Researcher: The target, a YopX protein domain-containing protein, ends in a glutamate that lies right in the binding site. How does the starting nanobody meet it?

Target sequence: MEFKIWDNANKIMYHNAELIDDDKWNFGRLHHNIHCTTCVTVGKVDKNNNNIFTFDMLEIDGLMFYVDEIIDGVANIRGLNANIVESLANFDSKDIKIIGSYLELE

Starting nanobody: QVQLQESGGGLVQAGGSLRLSCAASERDDLILAMGWFRQGPGKEREFAAAISRIKESTYYADSVKGRFTISRDNDKNTVYLQMNSLKPDDTAVYYCAAGVVLRLRDLSDEDRVDYWGQGTQVTVSS

In silico complex, binder last:
Amino acid sequence: MEFKIWDNANKIMYHNAELIDDDKWNFGRLHHNIHCTTCVTVGKVDKNNNNIFTFDMLEIDGLMFYVDEIIDGVANIRGLNANIVESLANFDSKDIKIIGSYLELE
Amino acid sequence: QVQLQESGGGLVQAGGSLRLSCAASERDDLILAMGWFRQGPGKEREFAAAISRIKESTYYADSVKGRFTISRDNDKNTVYLQMNSLKPDDTAVYYCAAGVVLRLRDLSDEDRVDYWGQGTQVTVSS
Repeated sequence: MEFKIWDNANKIMYHNAELIDDDKWNFGRLHHNIHCTTCVTVGKVDKNNNNIFTFDMLEIDGLMFYVDEIIDGVANIRGLNANIVESLANFDSKDIKIIGSYLELE
Repeated sequence: QVQLQESGGGLVQAGGSLRLSCAASERDDLILAMGWFRQGPGKEREFAAAISRIKESTYYADSVKGRFTISRDNDKNTVYLQMNSLKPDDTAVYYCAAGVVLRLRDLSDEDRVDYWGQGTQVTVSS
């Protein structure tokens, strides 16, 4: 399982966080850190065949969404500028473009 | 289809102030940041300031930090540049810019700008 971990204190996105094992950090230390948010794959790819993670920002049909946390196995997306909630399953991968992570939005 | 229209340019004496406005012709959900560039006579266009459409974050070039303040209205379709303590070196055409960037400093790269305004002239006399 591939993970990303956002460290909000240091503004660092750790990619492939499941593989981190060095003197400073490992997956468990990062995952349990109160300043960190773990992002997981949702089982779907975008138009460029990149895995979509929770909290990713997605462009779909001229609208901007972000991927909500998975609750009860459901991956929903929320409108960034509108009060819209949709199931990610309603969209075709070829119509989805990953912009980055909502967690990094300034 | 989005068009950016600047206004508020003009002639001002050194030490004075001026407020620029930039209105987007329509709401574009993809625009995450807006800002300003400027191009002085015989110079390359340079970044001045940027503001997030979603958060309250701002980012300034060192040359204007402390003198210029970027802000936006509540509908998020208009941004403003308050320019104080103006110097002759601030004389330039000021361009509104907008883009799909997560980090505001990325808007300082012209290649990351998705929409440009036509520009408004600011002239600071000595």

Modeller: That is target Glu106, numbering each chain sequentially rather than by an antibody scheme. The binder's CDR2 and CDR3 loops surround it, with hydrogen bonds from Ser52 and the backbones of Leu102 and Leu104. CDR1 covers the target stretch from Met57 to Met64. All structures and outcomes here are model predictions, untested by experiment.

Researcher: Taking that design as the reference, what does p.Asp29Leu + p.Leu32Pro + p.Ser57Val do?

Modeller: It is predicted to be severely damaging, and no reliable pose emerges. In the reference, binder Asp29 hydrogen-bonds to target Asn81 and the Met64 backbone, which a leucine side chain cannot do. Binder Leu32 touches target Met57, and binder Ser57 touches target Glu106, so any of these substitutions could be responsible.

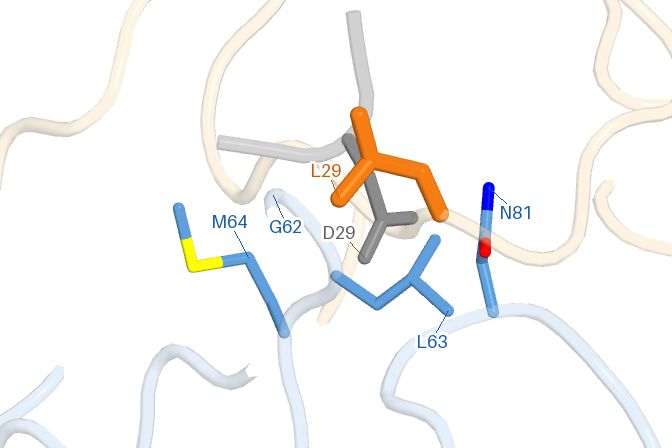
Close-up of p.Asp29Leu near target Leu63, Met64 and Asn81, with the old side chain gray, the new one orange and target residues blue. Only one of the repeated predictions is pictured each time, with dashes for its possible hydrogen bonds; the text counts only contacts that most of the models share.

Researcher: And p.Asp29Gln + p.Leu102Tyr?

Modeller: Computed binding goes down sharply, with no dependable placement. Binder Leu102 normally nestles among target Met57, Gly100 and Leu105, where a tyrosine ring may be too large. Glutamine also lengthens binder position 29 and removes its charge.

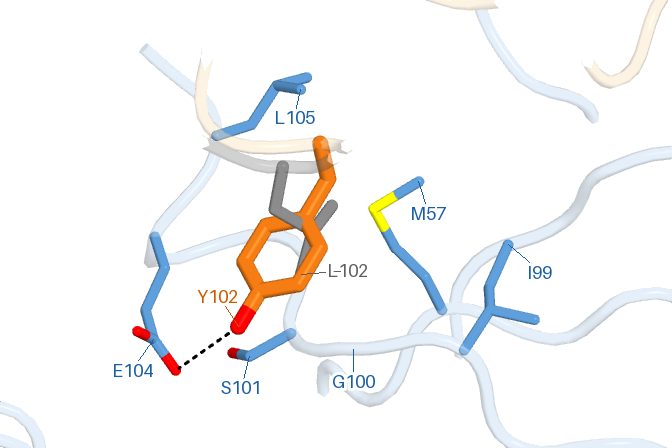
The p.Leu102Tyr substitution beside target Met57, Gly100 and Leu105.

Researcher: What about p.Leu32Phe + p.Val100Tyr + p.Leu102Thr?

Modeller: Predicted affinity is much lower, and the complex is uncertain. Threonine offers less nonpolar surface than binder Leu102. Meanwhile, rings replace binder Leu32, beside target Met57, and Val100, which only grazes target Met64 and Ile99. Lost packing and crowding are both plausible.

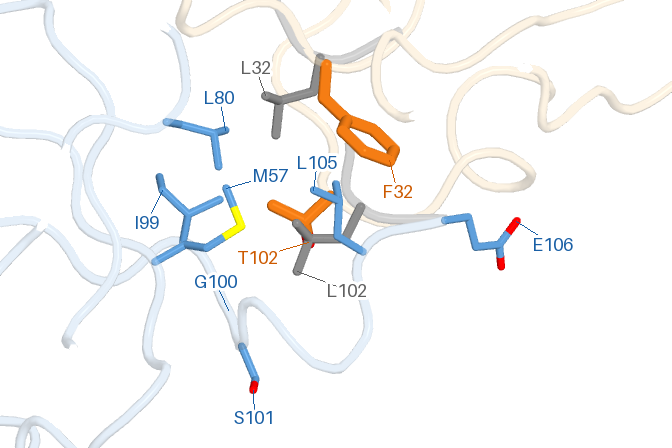
The p.Leu102Thr and p.Leu32Phe substitutions near target Met57 and Leu105, overlaid on the reference pose.

Researcher: How does p.Leu32Phe + p.Ile54Arg + p.Ser57Val fare?

Modeller: It is predicted to impair binding greatly, leaving no trustworthy pose. Binder Ile54 rests against target Leu80 and Leu105, greasy neighbours that probably suit a charged arginine poorly. The other substitutions remain suspects too.

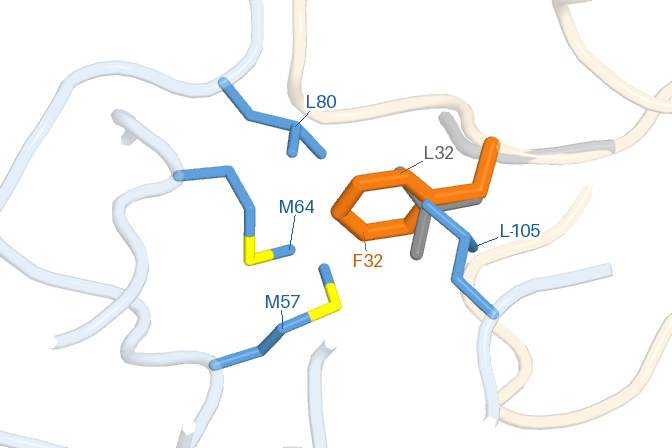
The p.Leu32Phe substitution near target Met57, Met64 and Leu80, overlaid on the reference pose.

Researcher: What happens with p.Lys55Arg + p.Val100Gln?

Modeller: This variant is predicted to be advantageous and becomes the reference. Binder Lys55 lay against target Leu105 and Glu106. Arginine keeps the Glu106 contact, reaches target Tyr102 and hydrogen-bonds to the Leu105 backbone. Binder Gln100 sits more fully against target Met64 and Ile99 than valine did. Extra reach may help at both positions, though their contributions cannot be separated.

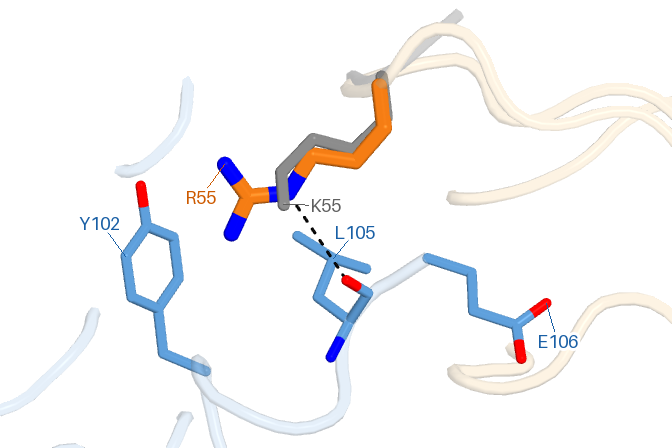
The p.Lys55Arg substitution with target Tyr102, Leu105 and Glu106.

Researcher: On that reference, what does p.Leu30Phe + p.Leu32Asn give?

Modeller: Computed binding drops steeply, and the binder finds no convincing position. Binder Leu30 lies against target Glu59 and Gly62, where a ring may not fit. Asparagine at binder position 32 also puts a polar group where leucine met target Met57.

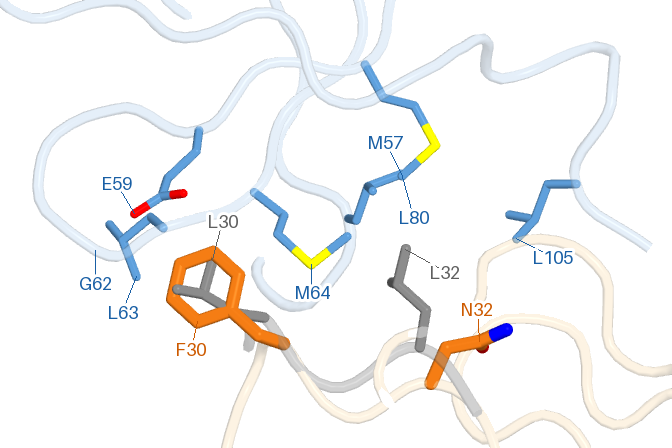
The p.Leu30Phe and p.Leu32Asn substitutions near target Met57, Glu59 and Gly62.

Researcher: And p.Asp29Glu + p.Leu30Val + p.Arg53Thr?

Modeller: Predicted affinity is far lower, without a reliable pose. Glutamate lengthens the binder side chain that bonds to target Met64 and Asn81, while valine shortens the one beside target Glu59. Binder Arg53 has no lasting target contact, and the cause is unclear.

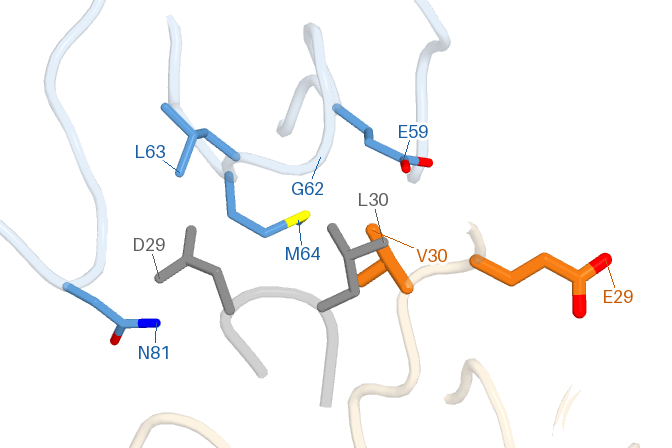
The p.Leu30Val and p.Asp29Glu substitutions near target Glu59, Met64 and Asn81.

Researcher: What about just p.Asp29Glu + p.Leu30Val?

Modeller: That is predicted to be tolerated, with about the same binding, so the reference stays. Binder Glu29 keeps the bond to target Asn81 but loses Met64, which binder Val30 now touches. Binder Gln100 trades target Met64 for a hydrogen bond to Glu59, and binder Arg55 loses its bond to target Leu105. Gains and losses seem to cancel. The comparison implicates p.Arg53Thr in the previous result, at least in that combination.

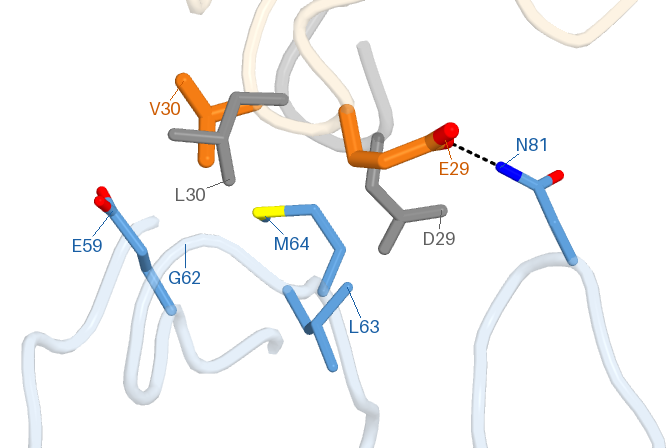
The p.Asp29Glu and p.Leu30Val substitutions with target Glu59, Leu63, Met64 and Asn81.

Researcher: And p.Asp29Glu + p.Leu30Val + p.Ile54Val?

Modeller: Computed binding is again essentially unchanged, and nothing is carried forward. Binder Val54 reaches target Leu80 and Leu105 just as isoleucine does, so a smaller nonpolar side chain appears sufficient. The other shifts recur, and binder Leu32 also loses touch with target Met57.

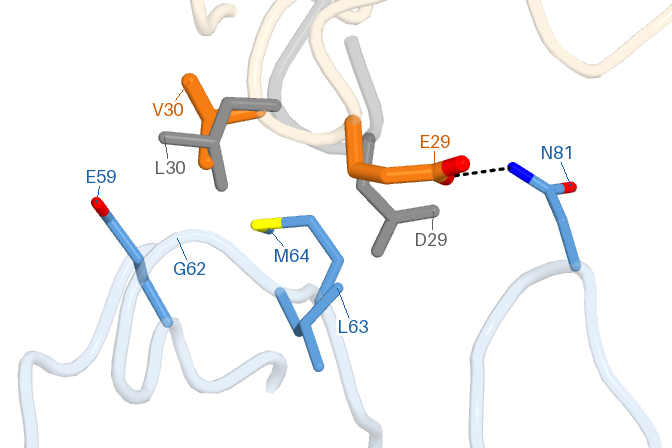
The p.Asp29Glu and p.Leu30Val substitutions beside target Gly62, Leu63 and Met64.

Researcher: How does p.Asp29Glu + p.Ser52Gly compare?

Modeller: It is predicted to be neutral, and the reference stands. Binder Glu29 retains only its contact with target Leu63, and glycine removes the binder Ser52 bond to the target Glu106 backbone. Binder Arg103 may compensate, since it gains contact with target Trp6, a hydrogen bond to the Lys11 backbone and a salt bridge with Glu104.

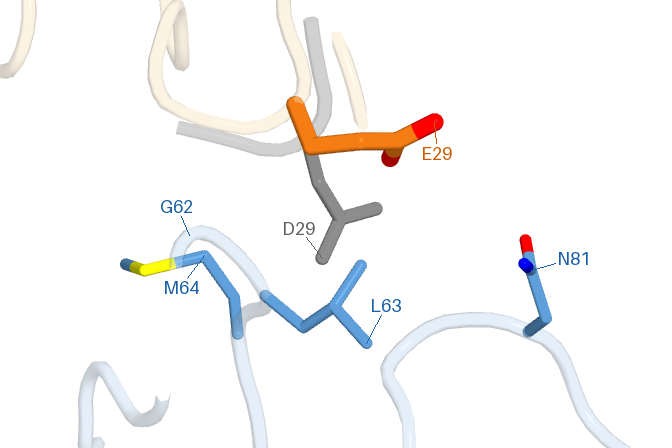
The p.Asp29Glu substitution with target Leu63, Met64 and Asn81.

Researcher: What does p.Leu30Phe + p.Leu32Gly do?

Modeller: It is predicted to be highly damaging, with no settled pose. Phenylalanine again adds bulk near target Glu59 and Gly62. Glycine removes the binder side chain that met target Met57 and may loosen CDR1. Either could account for it.

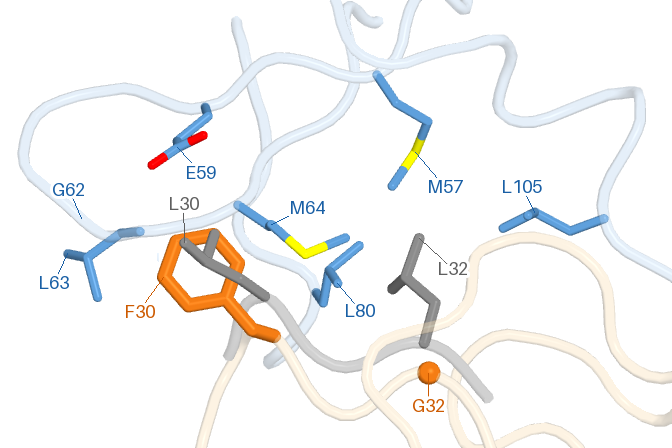
The p.Leu30Phe and p.Leu32Gly substitutions near target Met57, Glu59 and Gly62.

Researcher: And p.Met34Val + p.Ser108Pro?

Modeller: Computed binding goes down a long way, and the placement is unreliable. Neither binder residue consistently touches the target, so contacts don't explain this. Position 34 usually points into a nanobody's core and proline restricts the backbone, so altered loop support or shape is possible.

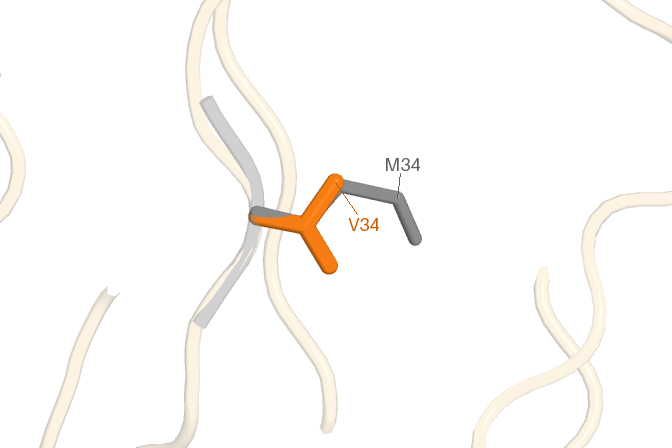
The p.Met34Val substitution overlaid on the reference pose, with no target residue close enough to draw.

Researcher: What about p.Leu30Val + p.Arg53Thr + p.Ile54Val?

Modeller: It is predicted to improve binding and becomes the new reference. Binder Val30 adds target Met64 to its Glu59 and Gly62 contacts, and binder Val54 keeps target Leu80 and Leu105. Binder Gln100 bonds to target Glu59, binder Leu102 reaches target Glu104, and binder Arg103 meets target Trp6. Gln100 gives up Met64, and binder Arg55 loses its bond to target Leu105.

Binder Thr53 makes no lasting contact, and its effect seems to depend on context. Similar shifts accompanied the neutral variants containing Val30, so keeping binder Asp29 may matter, but no single substitution earns the credit.

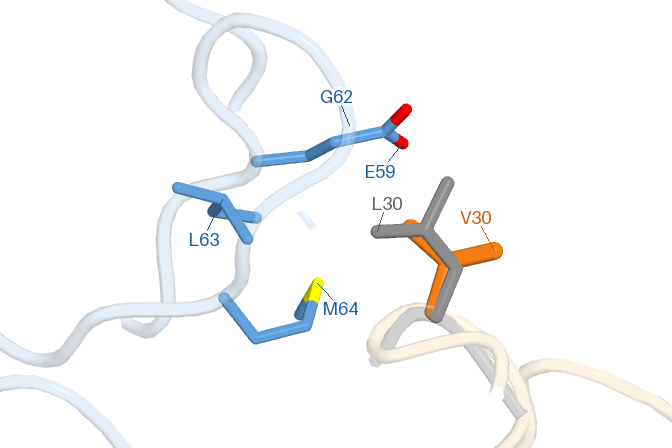
The p.Leu30Val substitution with target Glu59, Gly62 and Met64.

Researcher: From there, what does p.Asp29Glu + p.Glu110Arg give?

Modeller: Predicted affinity is much lower, with no credible pose. Glutamate may disturb the bonds from binder Asp29 to target Met64 and Asn81, although it was tolerated in some earlier combinations. Binder Glu110 has no regular target contact, so its charge reversal could act indirectly.

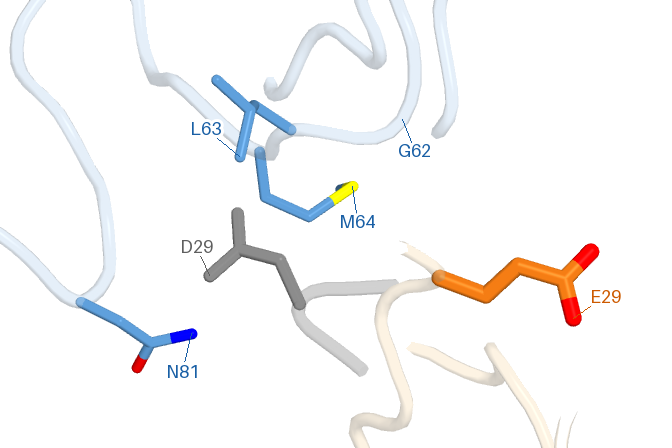
The p.Asp29Glu substitution near target Met64 and Asn81, overlaid on the reference pose.

Researcher: And p.Asp29Glu + p.Glu56Asp?

Modeller: Although both keep their charge, the pair is predicted to impair binding severely, and the pose is uncertain. Binder Glu56 has no persistent target partner. Every variant combining binder Glu29 with Thr53 has fared badly so far, which suggests an incompatibility that the contacts don't explain.

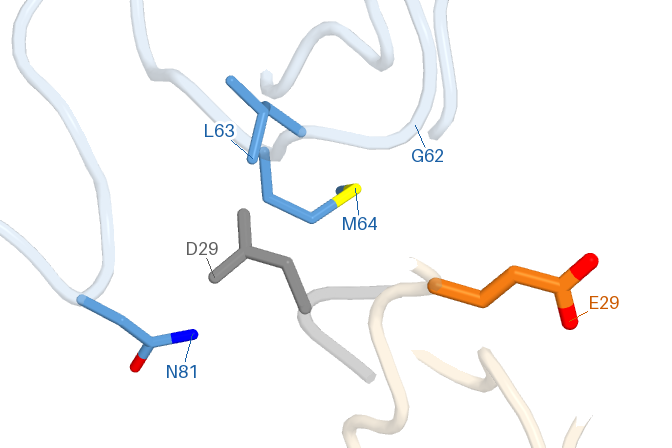
An overlay of p.Asp29Glu on the reference pose, beside target Leu63, Met64 and Asn81.

Researcher: How about p.Ser57Asn + p.Arg103Ile?

Modeller: Computed binding falls greatly. In the reference, binder Arg103 touches target Trp6 and Glu106, bonds to the Lys11 backbone and forms a salt bridge with Glu104. Isoleucine, short and uncharged, keeps only Glu106. Binder Arg55 also loses a hydrogen bond to target Tyr102, and binder Leu102 loses target Glu104. Binder Asn57 gains a bond to the target Glu106 backbone, so losing arginine is the likelier cause, though it is not isolated.

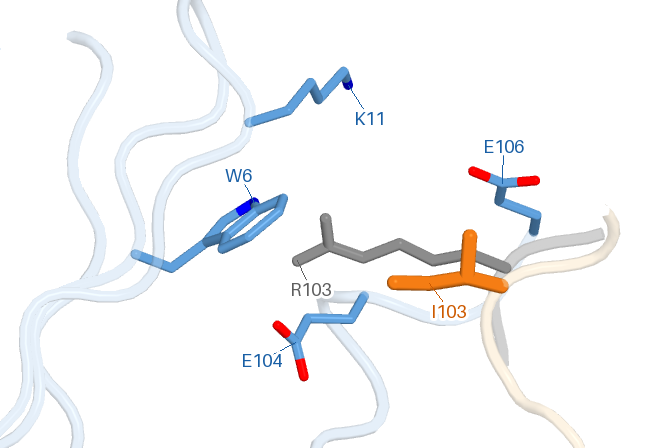
The p.Arg103Ile substitution with target Trp6, Lys11, Glu104 and Glu106.

Researcher: What happens with p.Asp29Glu + p.Ser52Gly + p.Glu110Arg?

Modeller: It is predicted to be strongly damaging. None of the new residues holds a target contact, so the bonds from binder Asp29 and Ser52 are gone. Binder Val30 loses target Gly62, and binder Gln100 loses target Glu59 and Ile99. Binder Leu32 now touches target Met64 and binder Arg55 bonds to the target Leu105 backbone, but that seems too little to compensate.

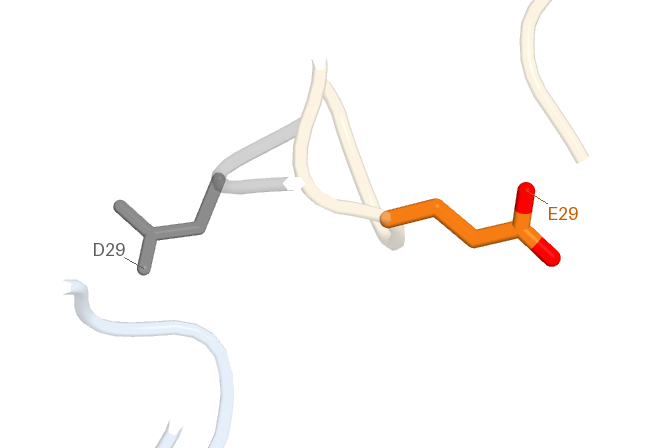
The p.Asp29Glu substitution, with the reference binder overlaid on the variant's pose and no target residue close enough to draw.

Researcher: And p.Asp29Val + p.Ser57Arg?

Modeller: Predicted affinity is far lower, and no dependable complex forms. Valine's side chain cannot replace the hydrogen bonds from binder Asp29 to target Met64 and Asn81. Arginine might seem to suit target Glu106, but it is much bulkier than binder Ser57 and could crowd that spot.

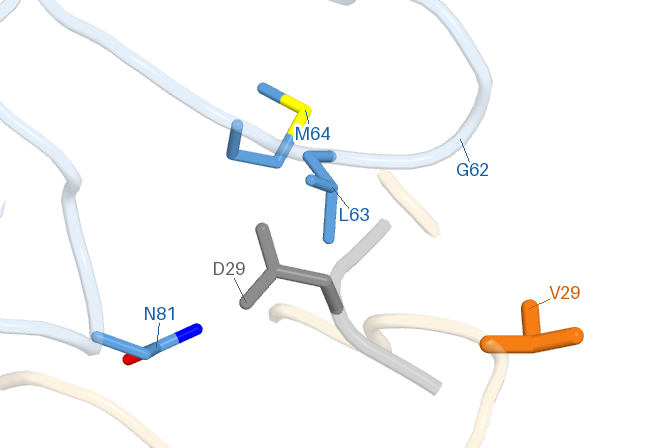
The p.Asp29Val substitution near target Met64 and Asn81, overlaid on the reference pose.

Researcher: Which design comes out best overall?

Modeller: The one carrying p.Leu30Val + p.Arg53Thr + p.Ile54Val + p.Lys55Arg + p.Val100Gln. Its predicted binding is far better than that of the starting design, though confidence in the modelled interface is only moderate.

Final nanobody: QVQLQESGGGLVQAGGSLRLSCAASERDDVILAMGWFRQGPGKEREFAAAISTVRESTYYADSVKGRFTISRDNDKNTVYLQMNSLKPDDTAVYYCAAGQVLRLRDLSDEDRVDYWGQGTQVTVSS

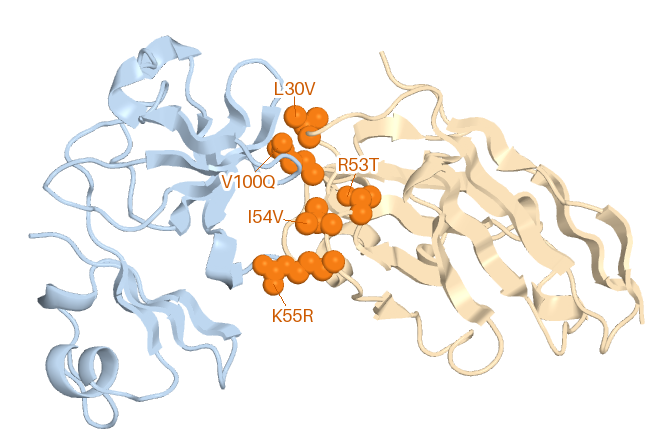
The whole final complex, with the target pale blue, the binder pale orange and side chains that differ from the start as orange spheres.

Researcher: So what does this target want from a binder?

Modeller: The predictions favor a close grip on the end of the target chain. Binder Ser52 and the backbones of Leu102 and Leu104 hydrogen-bond to target Glu106, while the Leu102 side chain fits against target Met57, Gly100 and Leu105. Long, positive side chains suit this acidic end, with binder Arg103 reaching target Trp6, Lys11 and Glu104, and binder Arg55 reaching target Tyr102 and Glu106.

Elsewhere they favor a short acid at binder position 29 for target Asn81 and the Met64 backbone, and glutamine at binder position 100 for target Glu59 and Ile99. Compact nonpolar residues suit binder position 30, against target Gly62 and Met64, and binder position 54, against target Leu80 and Leu105.

They disfavor variants with rings at binder positions 30 or 102, arginine at 54, or replacements of Leu32, Ser57 or Arg103. Glutamate at 29 is at best neutral, and changes away from the interface are not automatically safe. Since every variant combines substitutions, these cautions apply more firmly to the combinations than to any single residue.